The target is a DUF600 family protein, or possibly one domain of it: MQKQFEILNDICKIFYENLFKFDKIIYVYKFNPEEDWVGTRMTIFLNEEKIASNFSSEIKDRISNLSQKLHDEMQSHTGGDWRKFTLTINEERKAKTEFIYEIQSCMDEFKN

The starting binder is a nanobody, numbered sequentially along its chain: EVQLVESGGGLVQAGGSLRLSCVASGIITDNLIMAWYRQPPGNERDWVATIYKDLLMYADSVKGRFTVSRDNAKNTLYLQMNSLEPEDTATYYCWDETRKIWGQGTLVTVSS

A model of the two together, with the target as the first chain:
């Protein structure tokens, strides 16, 4: 059994249950335990425009907590310690993940 | 000159919730980096949360319990605080990092 895929499905299910319609969802979860922070980004597109999610704080917390659980599960099985996770869901509800293992800096988000 | 005024602080029992507001006297846009800080009695001011565009960042001590948000139409920054603990007792400050402006603070007391 692949518990990481169960966790990923749980994250996707939260999006499906709380969004009526979308073209694309991009969710980013990154963290740095040495500097004691967590960062998230959620971008939702509908009709080629970025829209507000209207997600409650409880729903946002569930997604971020599952994202941390995903990290812990993957680390326990593989020993890998990713620091950034990107989940992309398209209009056909196909999910794609990307994991970045480099230590993250909060300052990179403020460049530009 | 822009001013920031916090409100919503008060006395609450452990496990309770509060929502803080920070109203700006001027225009708030997504290009502003805005944050919440807190100063526990007798201690230094600690970073709590930051918002910049779609990016949300949290100190590890509040992740999963606190949510930062803003409403640019109302020139207001929010901090939703759930599952409050006595250690959350502090004066909470709104901070505009981009323009280097502090609010006056609002006191939150969490009783056990």
């Amino acid at each position: 059994m692949q518990k990481q895929f169960e966790i990923l499905n749980d994250i996707c299910k939260i999006f499906y249950e709380n969004l009526f319609k979308f073209d694309k969802i991009i969710y980013v979860y990154k963290f740095n335990p040495e500097e004691d922070w967590v960062g998230t980004r959620m971008t939702i597109f509908l009709n080629e425009e970025k829209i507000a999610s209207n997600f409650s704080s409880e729903i946002k917390d569930r997604i971020s907590n599952l994202s941390q659980k995903l990290h812990d599960e993957m680390q326990s099985h593989t020993g890998g310690d990713w620091r950034k996770f990107t989940l992309t869901i398209n209009e056909e509800r196909k999910a794609k993940t990307e994991f970045i293992y480099e230590i993250q800096s909060c300052m990179d988000e403020f460049k530009n | 000159e822009v001013q920031l005024v916090e409100s919503g602080g008060g006395l609450v029992q452990a496990g309770g919730s509060l929502r803080l507001s920070c109203v700006a006297s001027g225009i708030i846009t997504d290009n502003l980096i805005m944050a919440w800080y807190r100063q526990p009695p007798g201690n230094e001011r600690d970073w709590v949360a930051t918002i910049y565009k779609d990016l949300l960042m949290y100190a590890d001590s509040v992740k999963g319990r606190f949510t930062v948000s803003r409403d640019n139409a109302k020139n207001t920054l929010y901090l939703q605080m759930n599952s409050l603990e006595p250690e959350d007792t502090a004066t909470y400050y709104c901070w505009d990092e981009t323009r280097k402006i502090w609010g006056q603070g609002t006191l939150v007391t969490v009783s056990s």

Every structure and binding outcome here comes from computation, and none has been measured.

## Variant 1: Y58W

Binder Tyr58, in CDR2, forms a backbone hydrogen bond with target Val38. Is predicted binding lower or higher after Y58W?

Result: Lower, so the starting design remains the baseline. Trp58 keeps the bond and packs against target Val38 and Thr40. Binder Asp54 and Met57 also gain contacts, but binder Asp60 loses its hydrogen bond to the target's Trp37 backbone. The larger ring may disturb the neighboring fit.

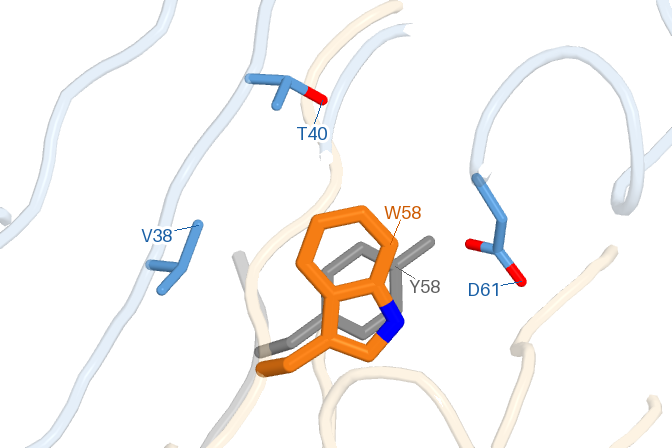
Y58W near target Val38, Thr40 and Asp61, with the old side chain gray, the new one orange and target residues blue. In every panel, a dashed line is a polar contact in that particular model; only those that persist from model to model count as bonds in the text.

## Variant 2: L56E

Binder Leu56, in CDR2, pairs backbone to backbone with target Thr40. How would modelled binding shift with L56E?

Result: It would probably strengthen, and this becomes the baseline. Glu56 keeps the pairing and adds a salt bridge to Lys60 on a target helix, while binder Asp54 gains one to target Arg41. The acid likely exploits a nearby positive charge that leucine cannot.

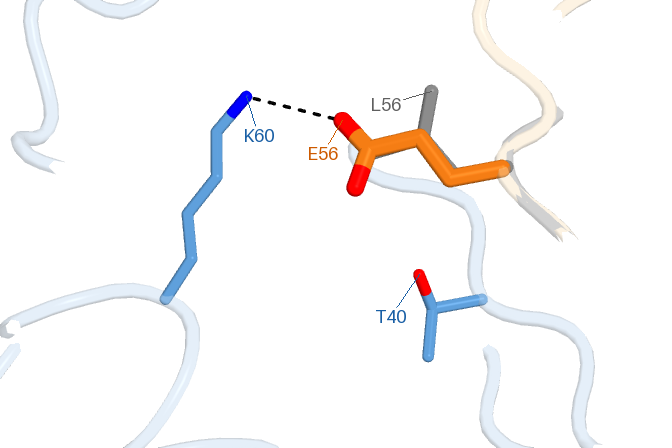
L56E beside target Thr40 and Lys60.

## Variant 3: D54L

Binder Asp54, in CDR2, packs against and forms a salt bridge with target Arg41, and hydrogen-bonds to target Thr43. Does D54L leave predicted binding unchanged?

Result: No, it drops sharply. The nanobody adopts a different pose, with Leu54 against target Lys13 and Tyr16 and its backbone bonded to target Asn9. Losing the acid probably removes an anchor at the original polar patch.

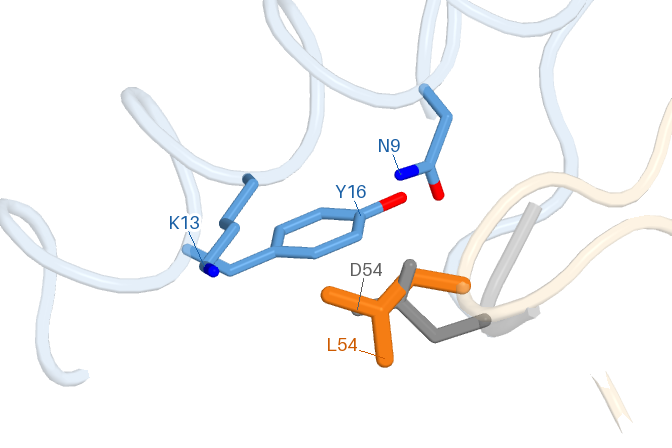
D54L near target Asn9, Lys13 and Tyr16, with the old binder overlaid on the new pose.

## Variant 4: E56D

Binder Glu56 bonds to the target's Thr40 backbone and Lys60 side chain. Is E56D predicted to be deleterious to binding?

Result: Yes, and glutamate stays. Asp56 keeps both interactions, and binder Asp54 and Met57 gain contacts with target Met42 and Gly39, respectively. The contacts do not explain the decline, though the shorter acid may reach the lysine less comfortably.

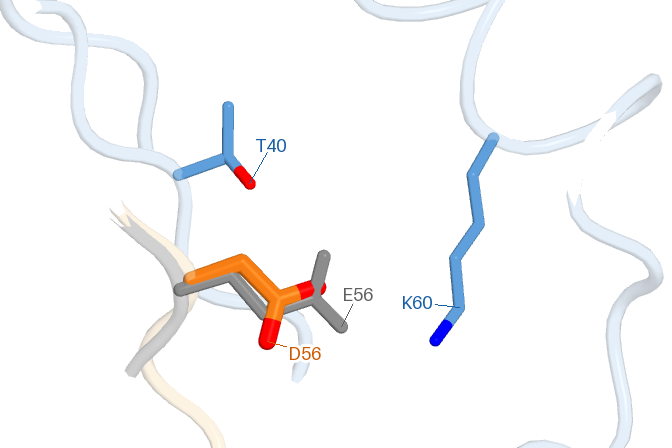
E56D with target Thr40 and Lys60.

## Variant 5: I33Y+L55N

Binder Ile33, in CDR1, rests on target Phe110, and binder Leu55, in CDR2, on target Glu109 and Phe110. Is I33Y+L55N a predicted improvement or regression relative to the baseline?

Result: A large regression. Tyr33 touches target Met107 and Phe110, Asn55 trades target Glu109 for Arg41, and binder Asp54 loses its Arg41 salt bridge. More polar side chains may suit the surroundings of Phe110 poorly, but neither change can be singled out.

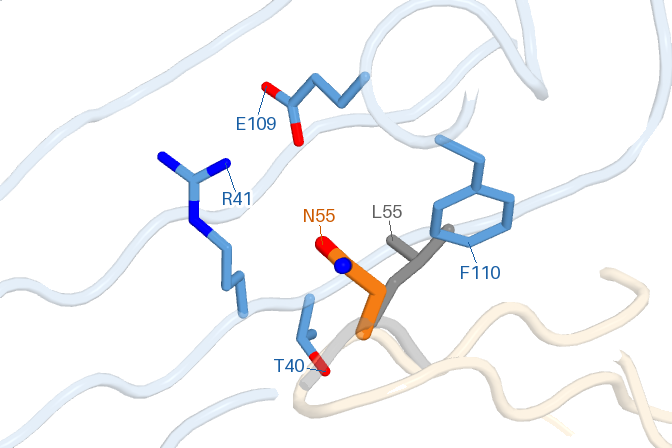
L55N among target Thr40, Arg41, Glu109 and Phe110.

## Variant 6: D54G

The baseline's Asp54 engages target Arg41 and Thr43. Is predicted binding lower or higher after D54G?

Result: Lower. Gly54 only grazes target Thr40, Arg41 and Met42. With no side chain it can supply neither the salt bridge nor the hydrogen bond, which likely accounts for the loss.

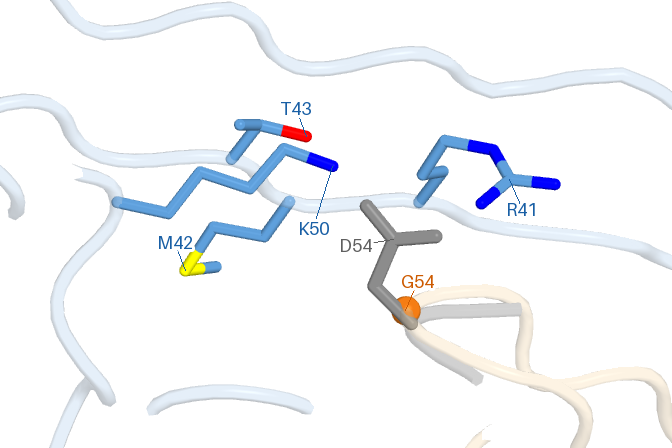
D54G near target Arg41, Met42, Thr43 and Lys50.

## Variant 7: D54V

Binder Asp54 offers a carboxylate to target Arg41 and Thr43. How would modelled binding shift with the branched, nonpolar side chain of D54V?

Result: It would likely weaken, though less than with leucine. The pose again changes, bringing Val54 to target Asn9, Lys13 and Tyr16. A hydrocarbon seems unable to replace the acid in holding the original site.

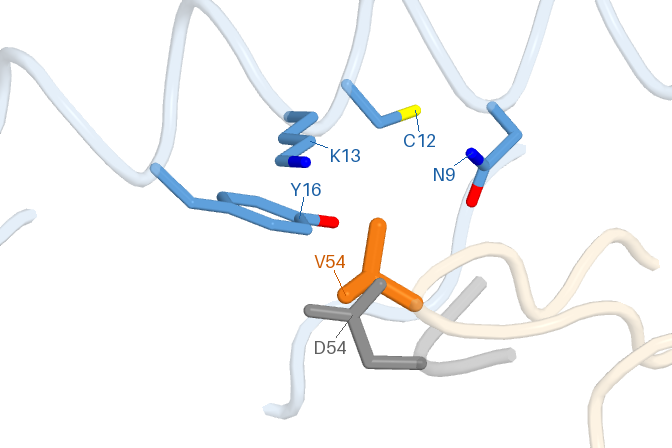
D54V near target Asn9, Cys12, Lys13 and Tyr16, with the old binder overlaid on the new pose.

## Variant 8: E56P

Binder Glu56 pairs with target Thr40 through its backbone and with target Lys60 through its charge. Does E56P leave predicted binding unchanged?

Result: No, it falls steeply, and no reliable complex emerges. Proline has no charge and no backbone NH, so it probably forfeits the salt bridge and disrupts pairing with the target's strand.

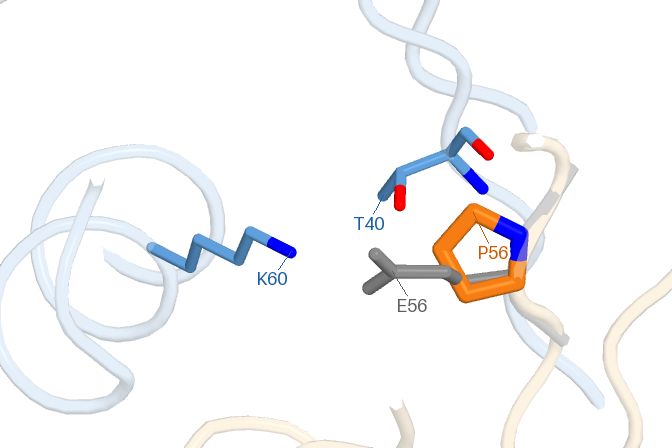
E56P overlaid on the baseline pose, with target Thr40 and Lys60.

## Variant 9: Y52E

Binder Tyr52, in CDR2, lies against target Phe110. Is Y52E expected to be deleterious to binding?

Result: Yes, severely. Glu52 makes only faint contact with Phe110, and binder Leu55 loses its packing on target Glu109. The likely cost is lost aromatic packing, perhaps worsened by placing one acid near another.

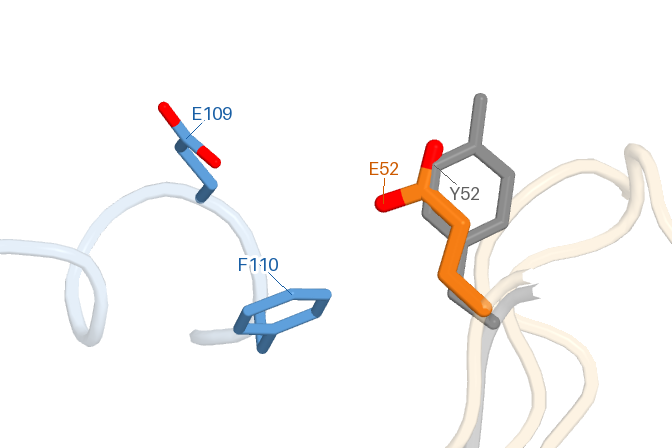
Y52E beside target Glu109 and Phe110.

## Variant 10: E56F+Y58H

Binder Glu56 and Tyr58 make backbone bonds to target Thr40 and Val38, respectively, and Glu56 also reaches target Lys60. Is E56F+Y58H a predicted improvement or regression?

Result: A large regression. Both backbone bonds survive, but the Lys60 salt bridge is gone. That loss plausibly contributes, although the histidine may share responsibility.

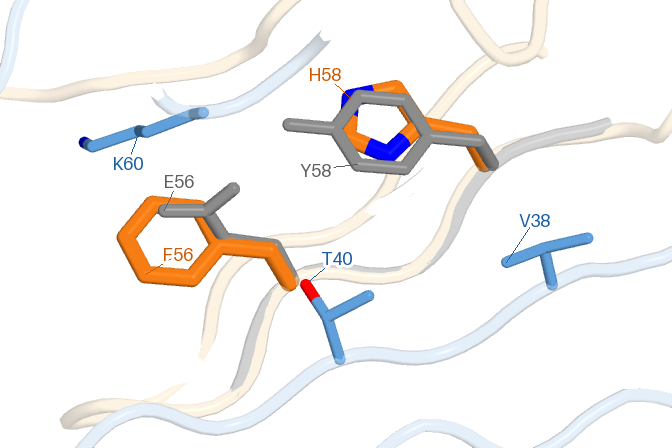
E56F+Y58H with target Val38, Thr40 and Lys60.

## Variant 11: K53G

Binder Lys53, in CDR2, has no consistent contact with the target. Is predicted binding lower or higher after K53G?

Result: Neither; it is essentially the same, and the baseline keeps its lysine. Gly53 makes no lasting contact either, which likely explains the tolerance. Binder Asp54 loses its salt bridge to target Arg41, suggesting that this bridge alone is not decisive.

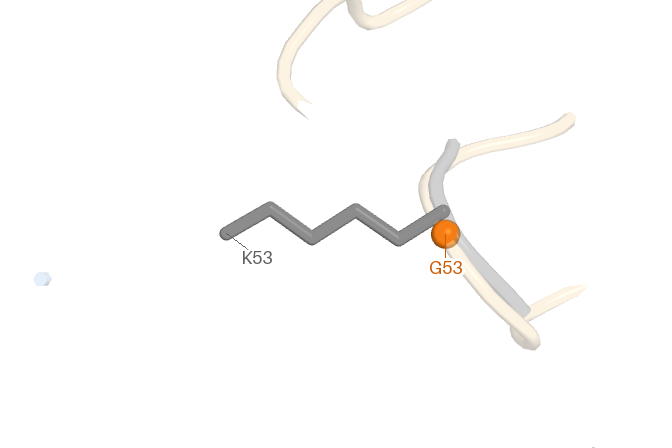
K53G, with no target residue close enough to be drawn.

## Variant 12: I33L+D54L

Binder Ile33 touches target Phe110, while binder Asp54 holds target Arg41 and Thr43. How would modelled binding shift with I33L+D54L?

Result: It would likely weaken greatly, and the nanobody has no dependable placement. D54L alone already causes a large predicted loss, so little can be concluded about I33L.

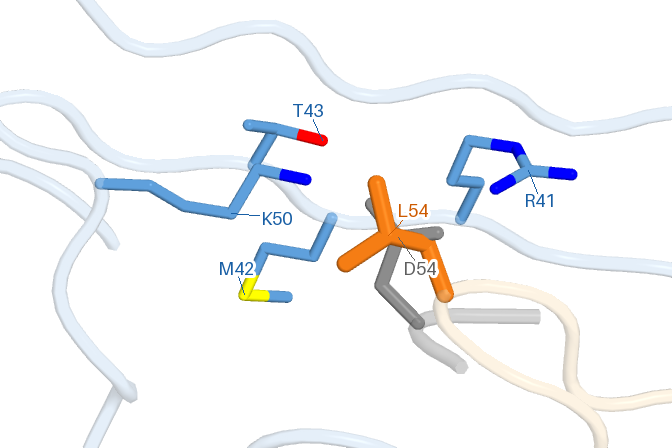
D54L overlaid on the baseline pose, near target Arg41, Met42, Thr43 and Lys50.

## Variant 13: D54A

Binder Asp54 makes a salt bridge to target Arg41 and a hydrogen bond to target Thr43. Does trimming it with D54A leave predicted binding unchanged?

Result: No, it goes down a long way. Ala54 merely brushes target Thr40 through Thr43, although binder Met57 gains contact with target Gly39. The missing polar interactions are the probable cause, but the contacts do not show why alanine fares worse than glycine.

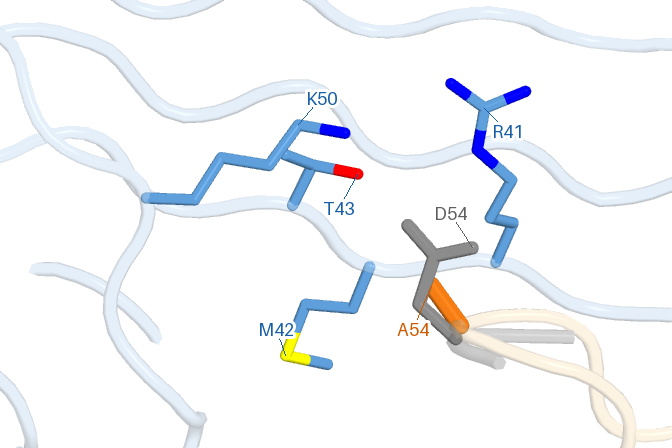
D54A near target Arg41, Met42, Thr43 and Lys50.

## Variant 14: D54W

Binder Asp54 is a small residue lying against target Arg41 and bonded to target Thr43. Is D54W predicted to be deleterious?

Result: Yes, strongly, with no trustworthy pose. Tryptophan can stack against arginine, but here it probably cannot make up for the lost carboxylate, and its bulk may be hard to accommodate.

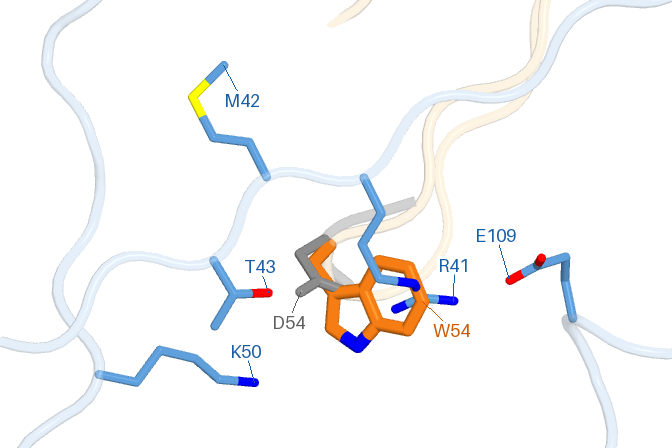
D54W overlaid on the baseline pose, near target Arg41, Met42, Thr43, Lys50 and Glu109.

## Variant 15: D54S+Y58A

Binder Asp54 contacts target Arg41 and Thr43, and binder Tyr58 pairs with the target's Val38 backbone. Is D54S+Y58A a predicted improvement or regression?

Result: A large regression, leaving the binding position uncertain. Serine can hydrogen-bond but lacks the charge, and alanine removes a ring that may support the binder's strand. Their separate effects are unknown.

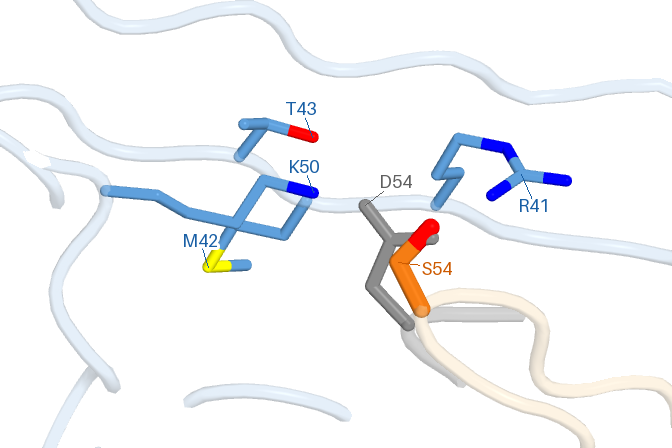
D54S overlaid on the baseline pose, near target Arg41, Met42, Thr43 and Lys50.

## Variant 16: E56K

Binder Glu56 forms a salt bridge with target Lys60 and a backbone bond with target Thr40. Is predicted binding lower or higher after E56K?

Result: Much lower, and no convincing complex forms. Reversing the charge likely turns attraction to Lys60 into repulsion, consistent with the predicted advantage of glutamate over leucine here.

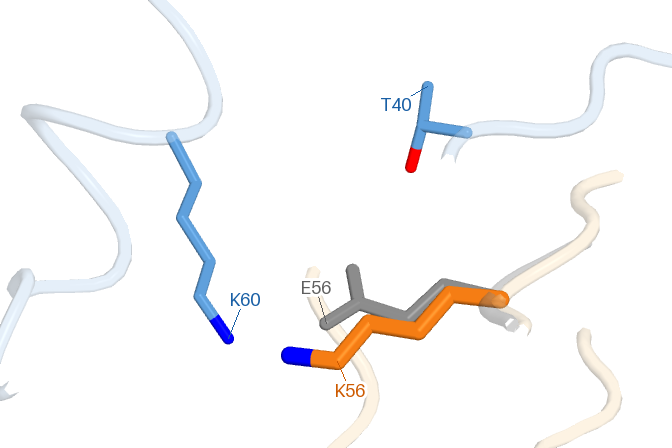
E56K overlaid on the baseline pose, with target Thr40 and Lys60.

## Variant 17: A59H

Binder Ala59, in CDR2, only just reaches target Asp36. How would modelled binding shift with A59H?

Result: It would probably strengthen, and A59H joins L56E in the baseline. His59 packs against Asp36. The larger, polar ring plausibly fills space that alanine leaves open and suits an acidic neighbor, though no salt bridge is seen.

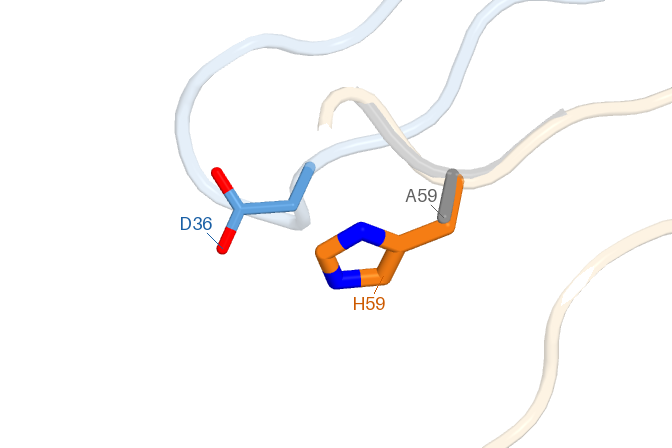
A59H beside target Asp36.

## Variant 18: I33W+Y58S

Binder Ile33 sits against target Phe110, and binder Tyr58 shares a backbone bond with target Val38. Does I33W+Y58S leave predicted binding unchanged?

Result: No, it falls substantially. Ser58 keeps the bond, Trp33 touches target Glu109 and Phe110, and binder Met57 gains target Gly39. However, binder Tyr52, Leu55 and Met57 all lose their packing on Phe110. Tryptophan may crowd them out, but serine's part cannot be separated.

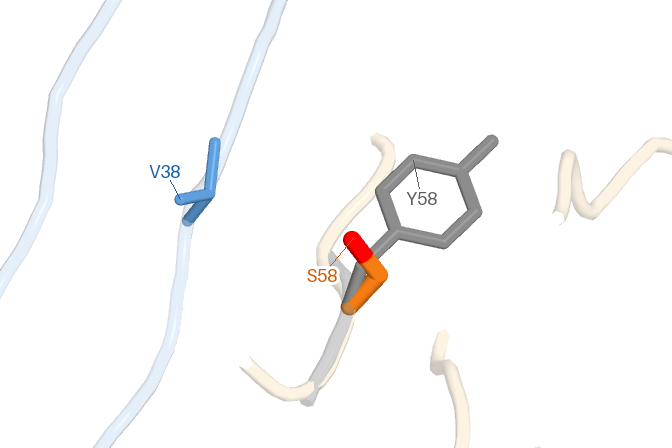
Y58S beside target Val38.

## Variant 19: D54E+L55F

In the current baseline, binder Asp54 forms salt bridges with target Arg41 and Lys50, packs on Arg41 and hydrogen-bonds to target Thr43. Binder Leu55 touches target Glu109 and Phe110. Is D54E+L55F predicted to be deleterious?

Result: No, it is advantageous, and both changes are kept. Glu54 retains both salt bridges but gives up the Arg41 packing and the Thr43 bond. Phe55 keeps leucine's contacts and adds target Gly39, Thr40 and Arg41, while binder Tyr52 gains a hydrogen bond to target Asn112. Preserved charge and broader packing probably work well together, but neither change is tested alone.

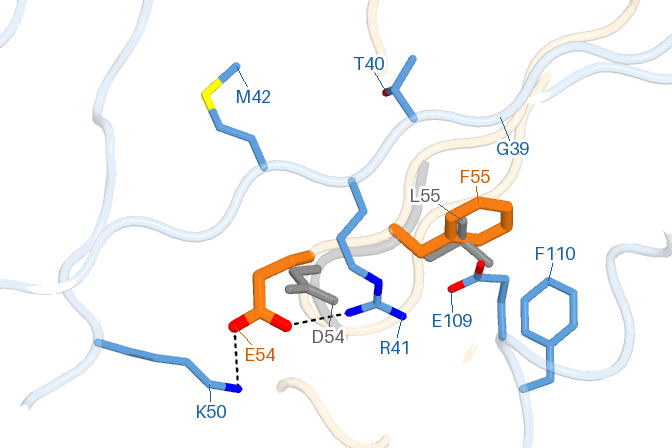
D54E+L55F among target Gly39, Thr40, Arg41, Met42, Lys50, Glu109 and Phe110.

## The final design

The best design carries D54E+L55F+L56E+A59H, has a confidently modelled interface and is predicted to bind far better than the starting nanobody.

Its sequence is: EVQLVESGGGLVQAGGSLRLSCVASGIITDNLIMAWYRQPPGNERDWVATIYKEFEMYHDSVKGRFTVSRDNAKNTLYLQMNSLEPEDTATYYCWDETRKIWGQGTLVTVSS

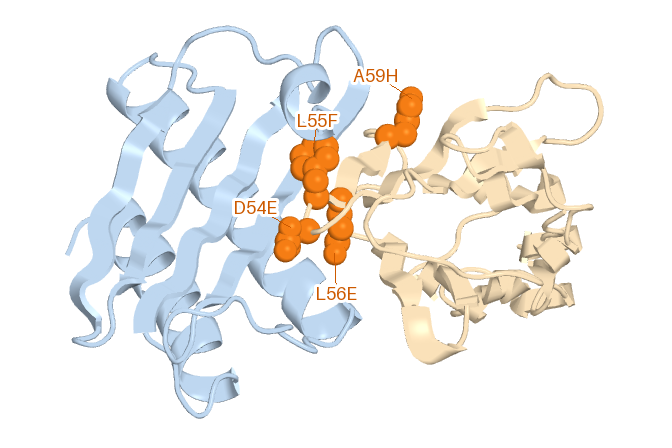
The final complex, with the target pale blue, the binder pale orange and the side chains that differ from the start as orange spheres.

## What this target wants

The predictions favor a binder that pairs its backbone with the target's strand, with binder Glu56, Tyr58 and Asp60 bonding to target Thr40, Val38 and Asp36. Pairing alone seems insufficient, since several variants keep such bonds and still lose predicted binding. Tyrosine is preferred to tryptophan at binder position 58, and histidine to alanine at 59, beside target Asp36.

They also favor acids facing the target's basic residues. Binder position 54 does best with aspartate, or glutamate alongside Phe55, near target Arg41 and Lys50. Position 56 does best with glutamate, which reaches target Lys60.

Around target Phe110, the favored designs keep a hydrophobic and aromatic cluster, finally made of binder Ile33, Tyr52, Phe55 and Met57, with Thr50 also touching. Binder Trp47 and Met57 pack on target Trp37, though neither is varied here. Binder position 53 tolerates glycine.

The predictions argue against uncharged residues at binder position 54, an acid at 52, and proline, lysine or the shorter aspartate at 56. Large aromatics at 33 and asparagine at 55 also look unpromising, although they appear only in paired changes.